# Fitting a minibinder to a putative immunity protein

The binder covers a largely helical surface on a putative immunity protein from Paracholeplasma manati. Hydrophobic side chains lie among histidines and basic residues there, and a loop along one edge offers backbone hydrogen bonds.

Target sequence, possibly a single domain: MNYIDIIEQRQQKKRKILVEQTDVLLEPLKTALEQASHKVQVLFAFRCVESLKEVLDDFHTDHGLLKRALENGRRWARGEIKMTLVRPDILAIHQLAKETTSPILTAYLHAYAQGLSVIHTPKHALGLPIYELTGLILQQPNNLSLLEEKVRTYLHLLNEAKAQPFTGTWAKFIQG

Starting binder sequence: WEEKFYKMSKKEKKKFKKKMKKKMKKYMKKYFGPDNLWLFELLVEMFVDEGDDDEFFQFVNIFL

Predicted complex (target, then binder):
Amino acid sequence: MNYIDIIEQRQQKKRKILVEQTDVLLEPLKTALEQASHKVQVLFAFRCVESLKEVLDDFHTDHGLLKRALENGRRWARGEIKMTLVRPDILAIHQLAKETTSPILTAYLHAYAQGLSVIHTPKHALGLPIYELTGLILQQPNNLSLLEEKVRTYLHLLNEAKAQPFTGTWAKFIQG
Amino acid sequence: WEEKFYKMSKKEKKKFKKKMKKKMKKYMKKYFGPDNLWLFELLVEMFVDEGDDDEFFQFVNIFL
Repeated sequence: MNYIDIIEQRQQKKRKILVEQTDVLLEPLKTALEQASHKVQVLFAFRCVESLKEVLDDFHTDHGLLKRALENGRRWARGEIKMTLVRPDILAIHQLAKETTSPILTAYLHAYAQGLSVIHTPKHALGLPIYELTGLILQQPNNLSLLEEKVRTYLHLLNEAKAQPFTGTWAKFIQG
Repeated sequence: WEEKFYKMSKKEKKKFKKKMKKKMKKYMKKYFGPDNLWLFELLVEMFVDEGDDDEFFQFVNIFL
């Protein structure tokens, strides 16, 4: 069964997430992320969130919340503020995703919030790709080449994160 | 259930959160798929296990 057929079956089951971490599509990215340190995964997540924010700029949504959450996420990663100040922003973005009527915007907002959650633990690292790829499927159905190109973009952003580490101060709980 | 939750003792809240996590996991298996339940469990860890009562209530309303 080809991947487009698998996605269609998930849509017929009314799944909210159309891409799974065990999908062959994600295997190279999952493997590369598992080998990366927490710091590299956080840098990867910020690059993904910044790229997604540019996509979200074309949507009618709470851009002030998205901007504040990203800035507070950076401060959290640097150890300047605690998770208790950022967790409400992340949760508010998930709330915004629930409240919107666009399934595409819903997926992208959940992806944005999941990207920021990588600061908490590297276990979140595939959350943004899974949600964003779901959004891409909804936006351009039956376009496997687009999904494969997006995974190559994720791998490129991860390689950039490895090559250009942030040398400033990191929160103590972020290792690597 | 909102008013009853906030009036519960600390022990009652812990038991209620445990029951609600089981209910949400069953519901989320349908929408996330079995292979993505790990993602929901991470959200629960961040917002339910480590969150305060207001964040728990909001989390339930978002995902249930």

The 64-residue binder meets the loop with helix 2 and the turn after it, and the helical surface with helices 3 and 4. All structures and outcomes here are computational predictions, untested by experiment. Each variant is built from and compared with the template, the best design so far.

## p.Gln58Glu and p.Ile62Lys

Combining p.Gln58Glu with p.Ile62Lys ranks far worse. In the template, both positions touch target Leu91, and binder Ile62 also meets target His94 and Gln95. Charges probably suit this leucine patch poorly, but the variant cannot be placed reliably.

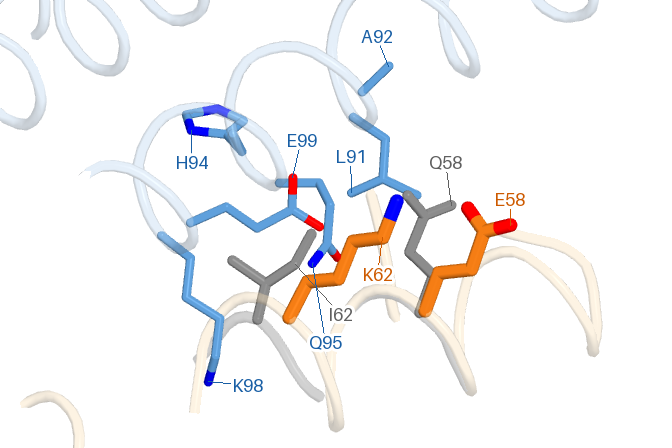
p.Gln58Glu and p.Ile62Lys overlaid on the template pose near target Leu91, His94 and Gln95, with old side chains gray, new ones orange and target residues blue. Here and below, any dashes link polar atoms that lie close in one sampled model; the text counts only contacts that most of the models share.

## p.Asn36His and p.Phe47Leu

Together, p.Asn36His and p.Phe47Leu are predicted to weaken binding greatly. Binder Asn36 normally hydrogen-bonds to the backbone of target Val19 and Gln21, while binder Phe47 rests against target Arg87, Ile90, Leu91 and His94. Disturbing either could explain why no dependable binding mode emerges.

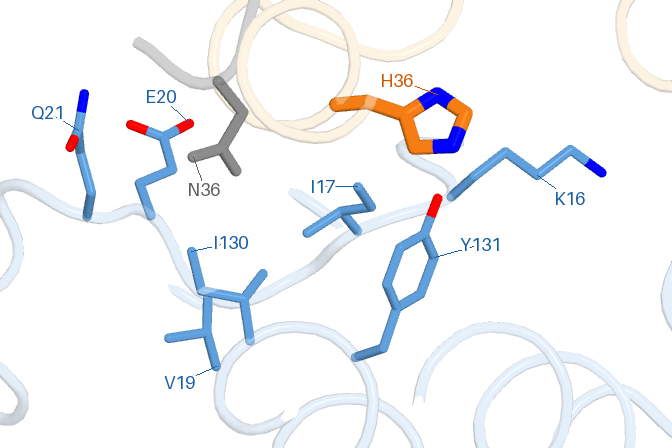
p.Asn36His overlaid on the template pose beside target Val19, Glu20 and Gln21.

## p.Phe47Glu

On its own, p.Phe47Glu ranks far worse, and the binder's placement becomes uncertain. A carboxylate replaces the ring that covers target Ile90 and Leu91, so the result suggests that this site needs a hydrophobic partner.

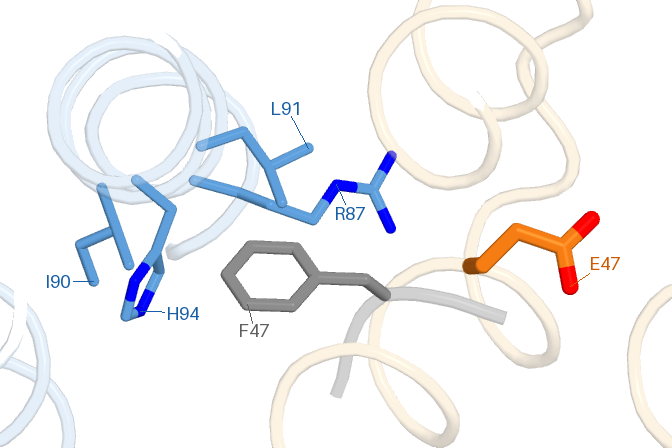
p.Phe47Glu among target Arg87, Ile90, Leu91 and His94.

## p.Asn36Arg and p.Gln58Ser

Predicted binding weakens sharply with p.Asn36Arg and p.Gln58Ser. Arginine may be too long to reproduce asparagine's bonds to the target loop, and serine too short to reach target Leu91. Without a trustworthy complex, both remain inferences.

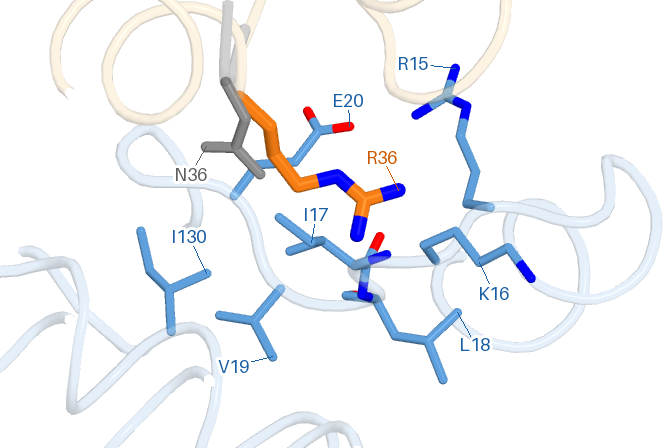
p.Asn36Arg overlaid on the template pose near target Ile17, Val19 and Glu20.

## p.Asn61Trp and p.Ile62Phe

The variant with p.Asn61Trp and p.Ile62Phe ranks far worse and has no well-defined placement. In the template, binder Asn61 has a backbone hydrogen bond with target Lys98, and binder Ile62 fits against target His94 and Gln95. Adjacent aromatic rings may overcrowd this stretch of helix 4.

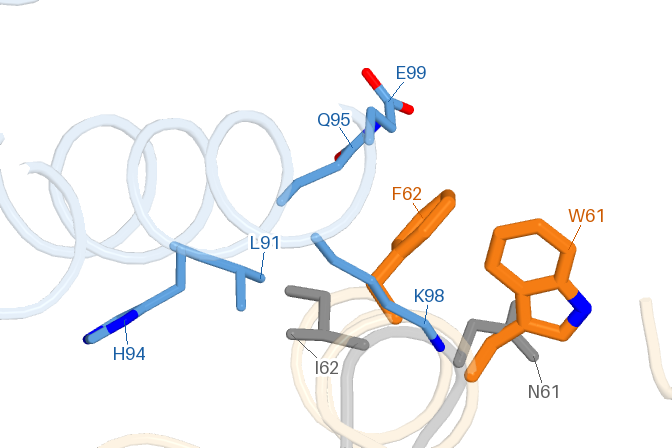
p.Asn61Trp and p.Ile62Phe beside target His94, Gln95 and Lys98.

## p.Asn36Arg and p.Leu39Gln

Pairing p.Asn36Arg with p.Leu39Gln is predicted to weaken binding severely. Besides losing the loop-binding asparagine, the binder trades a leucine lying against target Tyr131 for a polar amide. Either could be costly, but the new contacts cannot be assigned with confidence.

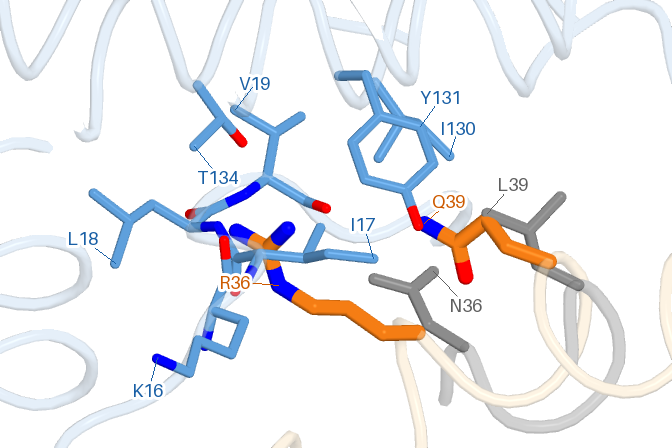
p.Asn36Arg and p.Leu39Gln overlaid on the template pose near target Val19, Ile130 and Tyr131.

## p.Leu43Met and p.Gln58Ala

With p.Leu43Met and p.Gln58Ala, the design ranks far worse. The binder shifts: its residue 58 moves from target Leu91 to target Ile17, and its Trp38 leaves target Ile130. Binder Met43, like the leucine before it, only grazes the target. Shortening residue 58 may unseat helix 4, although its effect is not isolated.

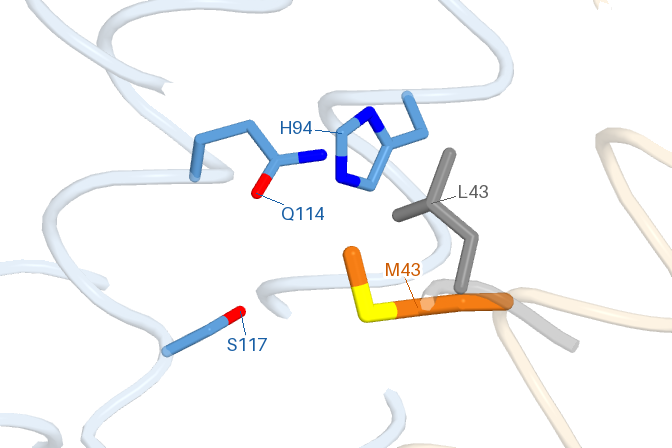
p.Leu43Met near target His94, Gln114 and Ser117.

## p.Glu50Gln and p.Gln58His

The combination of p.Glu50Gln and p.Gln58His ranks far worse. Binder His58 still reaches target Leu91. Binder Gln50 keeps the hydrogen bond to target His120 but loses contact with target Met83 and the backbone hydrogen bond with target Arg87. Binder Met46 and Phe47 also leave target Trp76 and His94, respectively, suggesting a looser fit for helix 3.

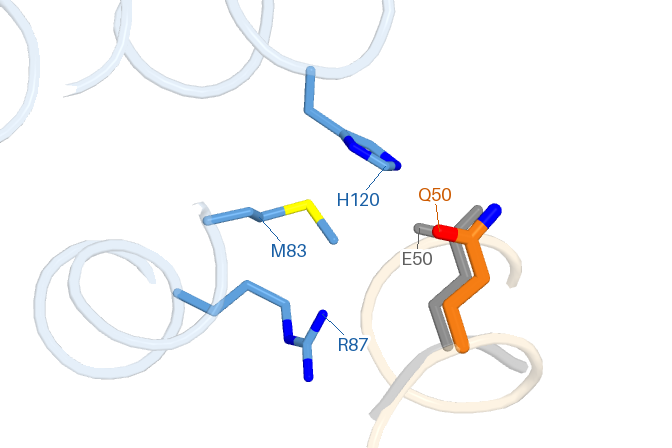
p.Glu50Gln beside target Met83, Arg87 and His120.

## p.Gln58Leu and p.Phe63Pro

Introducing p.Gln58Leu and p.Phe63Pro greatly weakens predicted binding, leaving no reliable docking. Proline removes the ring that meets target His94 and His110 and may distort the end of helix 4. Leucine seems compatible with target Leu91, but cannot be judged separately.

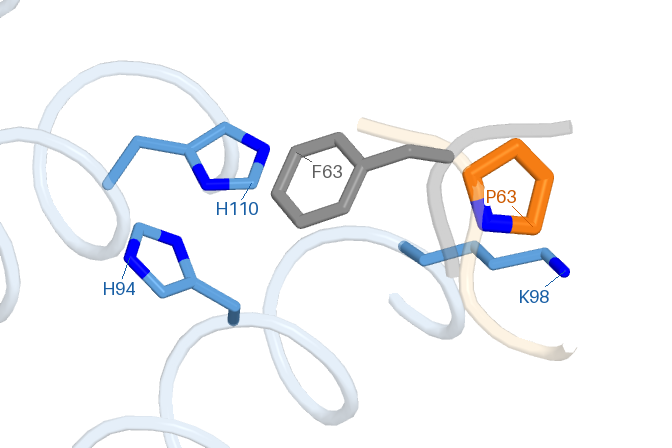
p.Phe63Pro near target His94, Lys98 and His110.

## p.Asp35Gly

The single mutation p.Asp35Gly ranks better and enters the template. Binder Asp35 forms hydrogen bonds with target Gln21 and Thr22, but holds its negative charge close to target Glu20. Glycine makes only glancing contact. Relief of repulsion, perhaps helped by a more flexible turn, apparently outweighs the lost bonds.

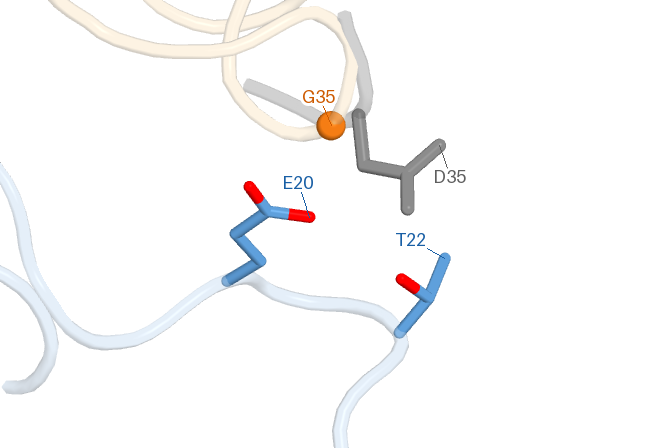
p.Asp35Gly beside target Glu20 and Thr22.

## p.Met46Leu and p.Phe47Leu

The p.Met46Leu and p.Phe47Leu variant ranks far worse than the new template. Binder residue 46 exchanges target Arg87 for Met83 while keeping target Ser117 and His120, and binder residue 47 retains target Arg87, Ile90 and Leu91. Such similar contacts do not explain the large drop; leucines may simply fill these sites less snugly.

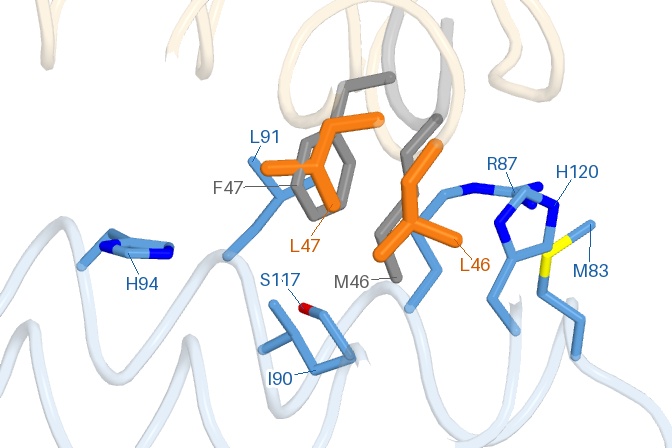
p.Met46Leu and p.Phe47Leu among target Met83, Arg87, Ile90, Leu91 and His120.

## p.Tyr31Asp and p.Leu43Met

Jointly, p.Tyr31Asp and p.Leu43Met are predicted to strengthen binding, and both are carried forward. Binder Asp31 keeps the backbone-to-backbone bond with target Lys16, lies against that lysine and adds backbone pairing with target Ile17. An acid plausibly suits this basic stretch. Binder Met43 now settles against target Gln114, so methionine is acceptable in this setting, although neither mutation can take sole credit.

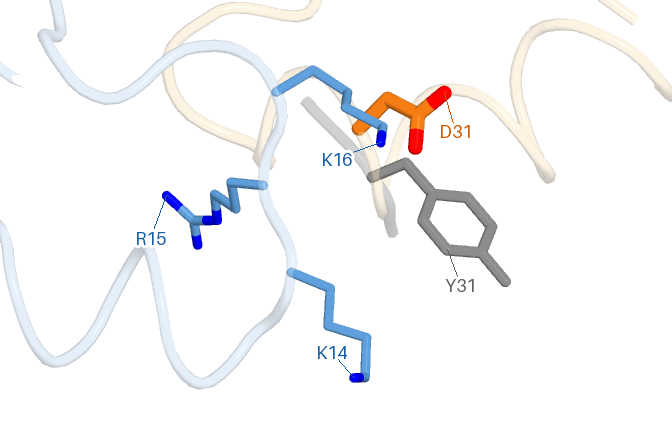
p.Tyr31Asp beside target Lys14, Arg15 and Lys16.

## p.Pro34Glu and p.Leu42Ala

Adding p.Pro34Glu and p.Leu42Ala gives a design that ranks better and becomes the template. Binder Pro34 only brushes target Arg15, and its replacement makes no lasting contact. Binder Ala42 keeps target His124 but releases target Lys123, which now forms a salt bridge with binder Glu45. Binder Glu45 and Leu39 also gain contact with target His120 and Ile130, respectively. The smaller side chain may let helix 3 sit closer, though the altered turn could contribute.

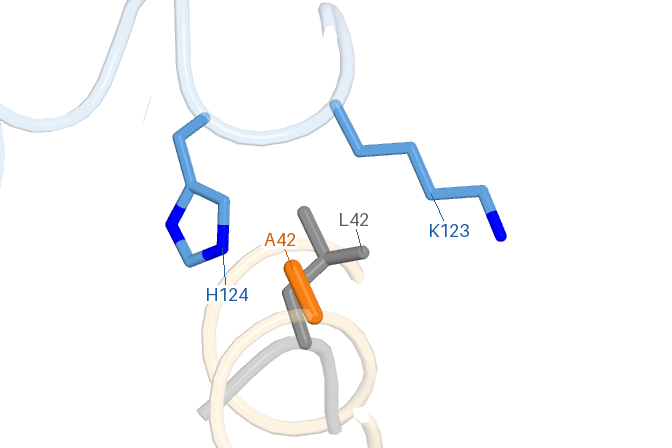
p.Leu42Ala beside target Lys123 and His124.

## p.Met43Glu and p.Glu50Leu

A variant bearing p.Met43Glu and p.Glu50Leu ranks far worse. Binder Glu43 hydrogen-bonds to target His94 and Gln114, and binder Asp31 gains a salt bridge with target Lys16. However, binder Leu50 loses target Met83 and His120, while binder Leu39 and Glu45 lose target Ile130 and His120, respectively. The new bonds probably cannot repay these losses and the cost of burying a charge.

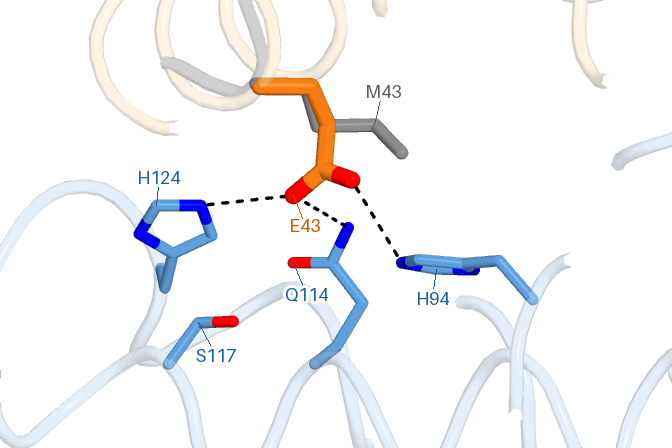
p.Met43Glu among target His94, Gln114, Ser117 and His124.

## p.Met20Phe and p.Met24Leu

The mutations p.Met20Phe and p.Met24Leu are predicted to weaken binding. Neither helix 2 position contacts the target steadily, before or after, so the effect is presumably indirect. Hydrogen bonds to the target loop are gained, but binder Trp38, Leu39 and Phe59 lose their respective contacts with target Ile130, Tyr131 and Leu91.

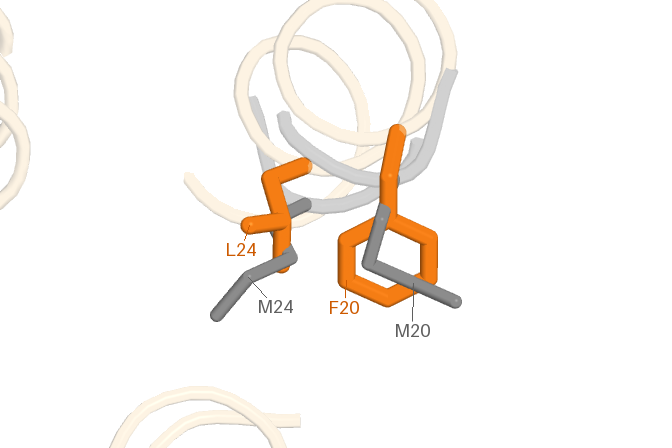
p.Met20Phe and p.Met24Leu, with no target residue close enough to draw.

## p.Glu45Gln and p.Phe56Val

With p.Glu45Gln and p.Phe56Val, the design ranks worse. Neutralizing binder residue 45 reduces its salt bridge with target Lys123 to a hydrogen bond, and binder Glu50 slips off target Met83. The charge may matter, but binder residue 56, though lacking steady target contact, could act through the fold.

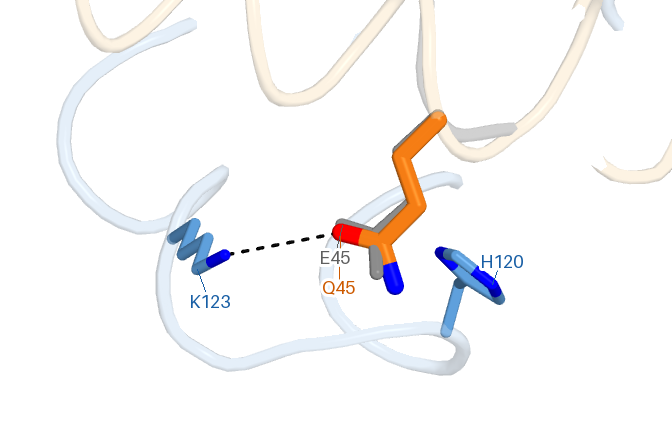
p.Glu45Gln beside target His120 and Lys123.

## p.Asp52Ser and p.Glu55Asp

The pair p.Asp52Ser and p.Glu55Asp leaves the ranking about the same and is not retained. Binder Asp55 preserves the salt bridge with target Arg87 and the contact with target Leu91, suggesting that either acid serves. Binder residue 52 stays peripheral, and binder Phe59 loses target Leu91 without evident net cost.

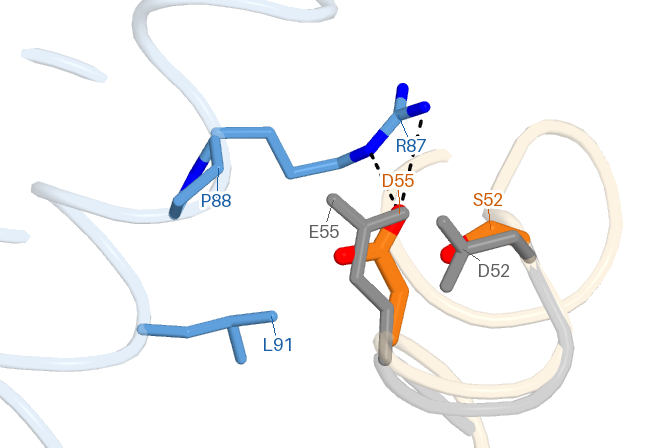
p.Asp52Ser and p.Glu55Asp near target Arg87, Pro88 and Leu91.

## p.Met43Gly

Alone, p.Met43Gly is predicted to weaken binding greatly. Contact with target Gln114 disappears, and binder Leu39 parts from target Gly127, Ile130 and Tyr131. Glycine probably leaves a cavity and destabilizes helix 3, disturbing packing a turn away.

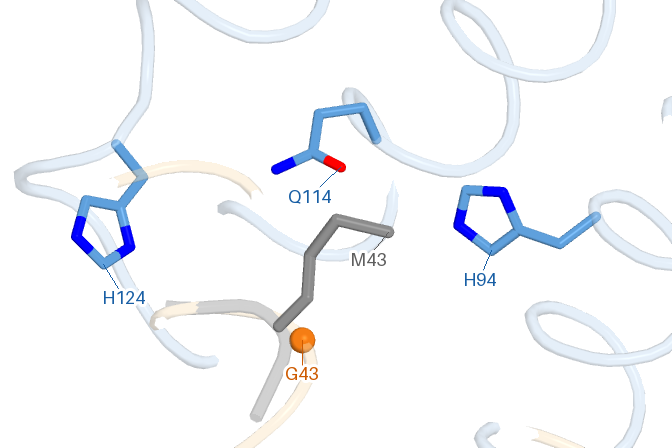
p.Met43Gly near target His94, Gln114 and His124.

## The resulting design

The best design carries p.Tyr31Asp, p.Pro34Glu, p.Asp35Gly, p.Leu42Ala and p.Leu43Met. It ranks far better than the starting binder, and its interface is predicted with confidence.

Final binder sequence: WEEKFYKMSKKEKKKFKKKMKKKMKKYMKKDFGEGNLWLFEAMVEMFVDEGDDDEFFQFVNIFL

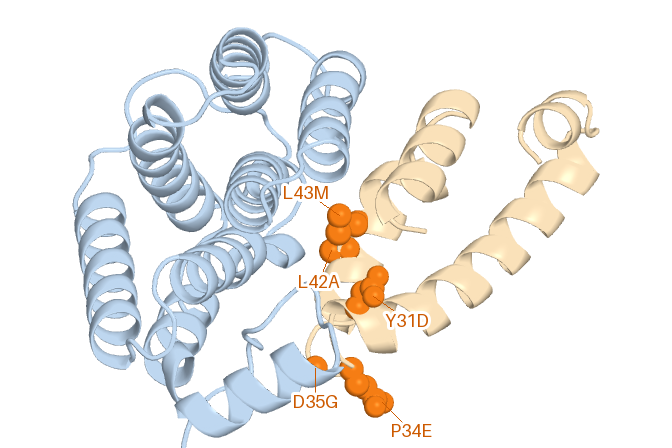
The final complex, with the target pale blue, the binder pale orange and side chains that differ from the start as orange spheres.

## What this target wants from a binder

The predictions favor a hydrophobic face on helix 3: binder Trp38 and Leu39 against target Ile130, Met43 against target Gln114, Met46 against target Ser117 and His120, and Phe47 over target Ile90 and Leu91. Single mutations support the importance of positions 43 and 47, whereas the case for a small residue at 42 rests on a paired change.

Around this face, the models favor acids at binder positions 31, 45, 50 and 55, facing target Lys16, Lys123, His120 and Arg87, respectively. They also favor glycine at binder position 35, and keeping binder Asn36 on the target loop and binder Gln58, Ile62 and Phe63 near target Leu91 and His94, although those retained residues change only in pairs.

The predictions argue against an acid beside target Glu20 or in place of binder Phe47, and against glycine at binder position 43. Less directly, they discourage charge, extra bulk or proline at the hydrophobic end of helix 4.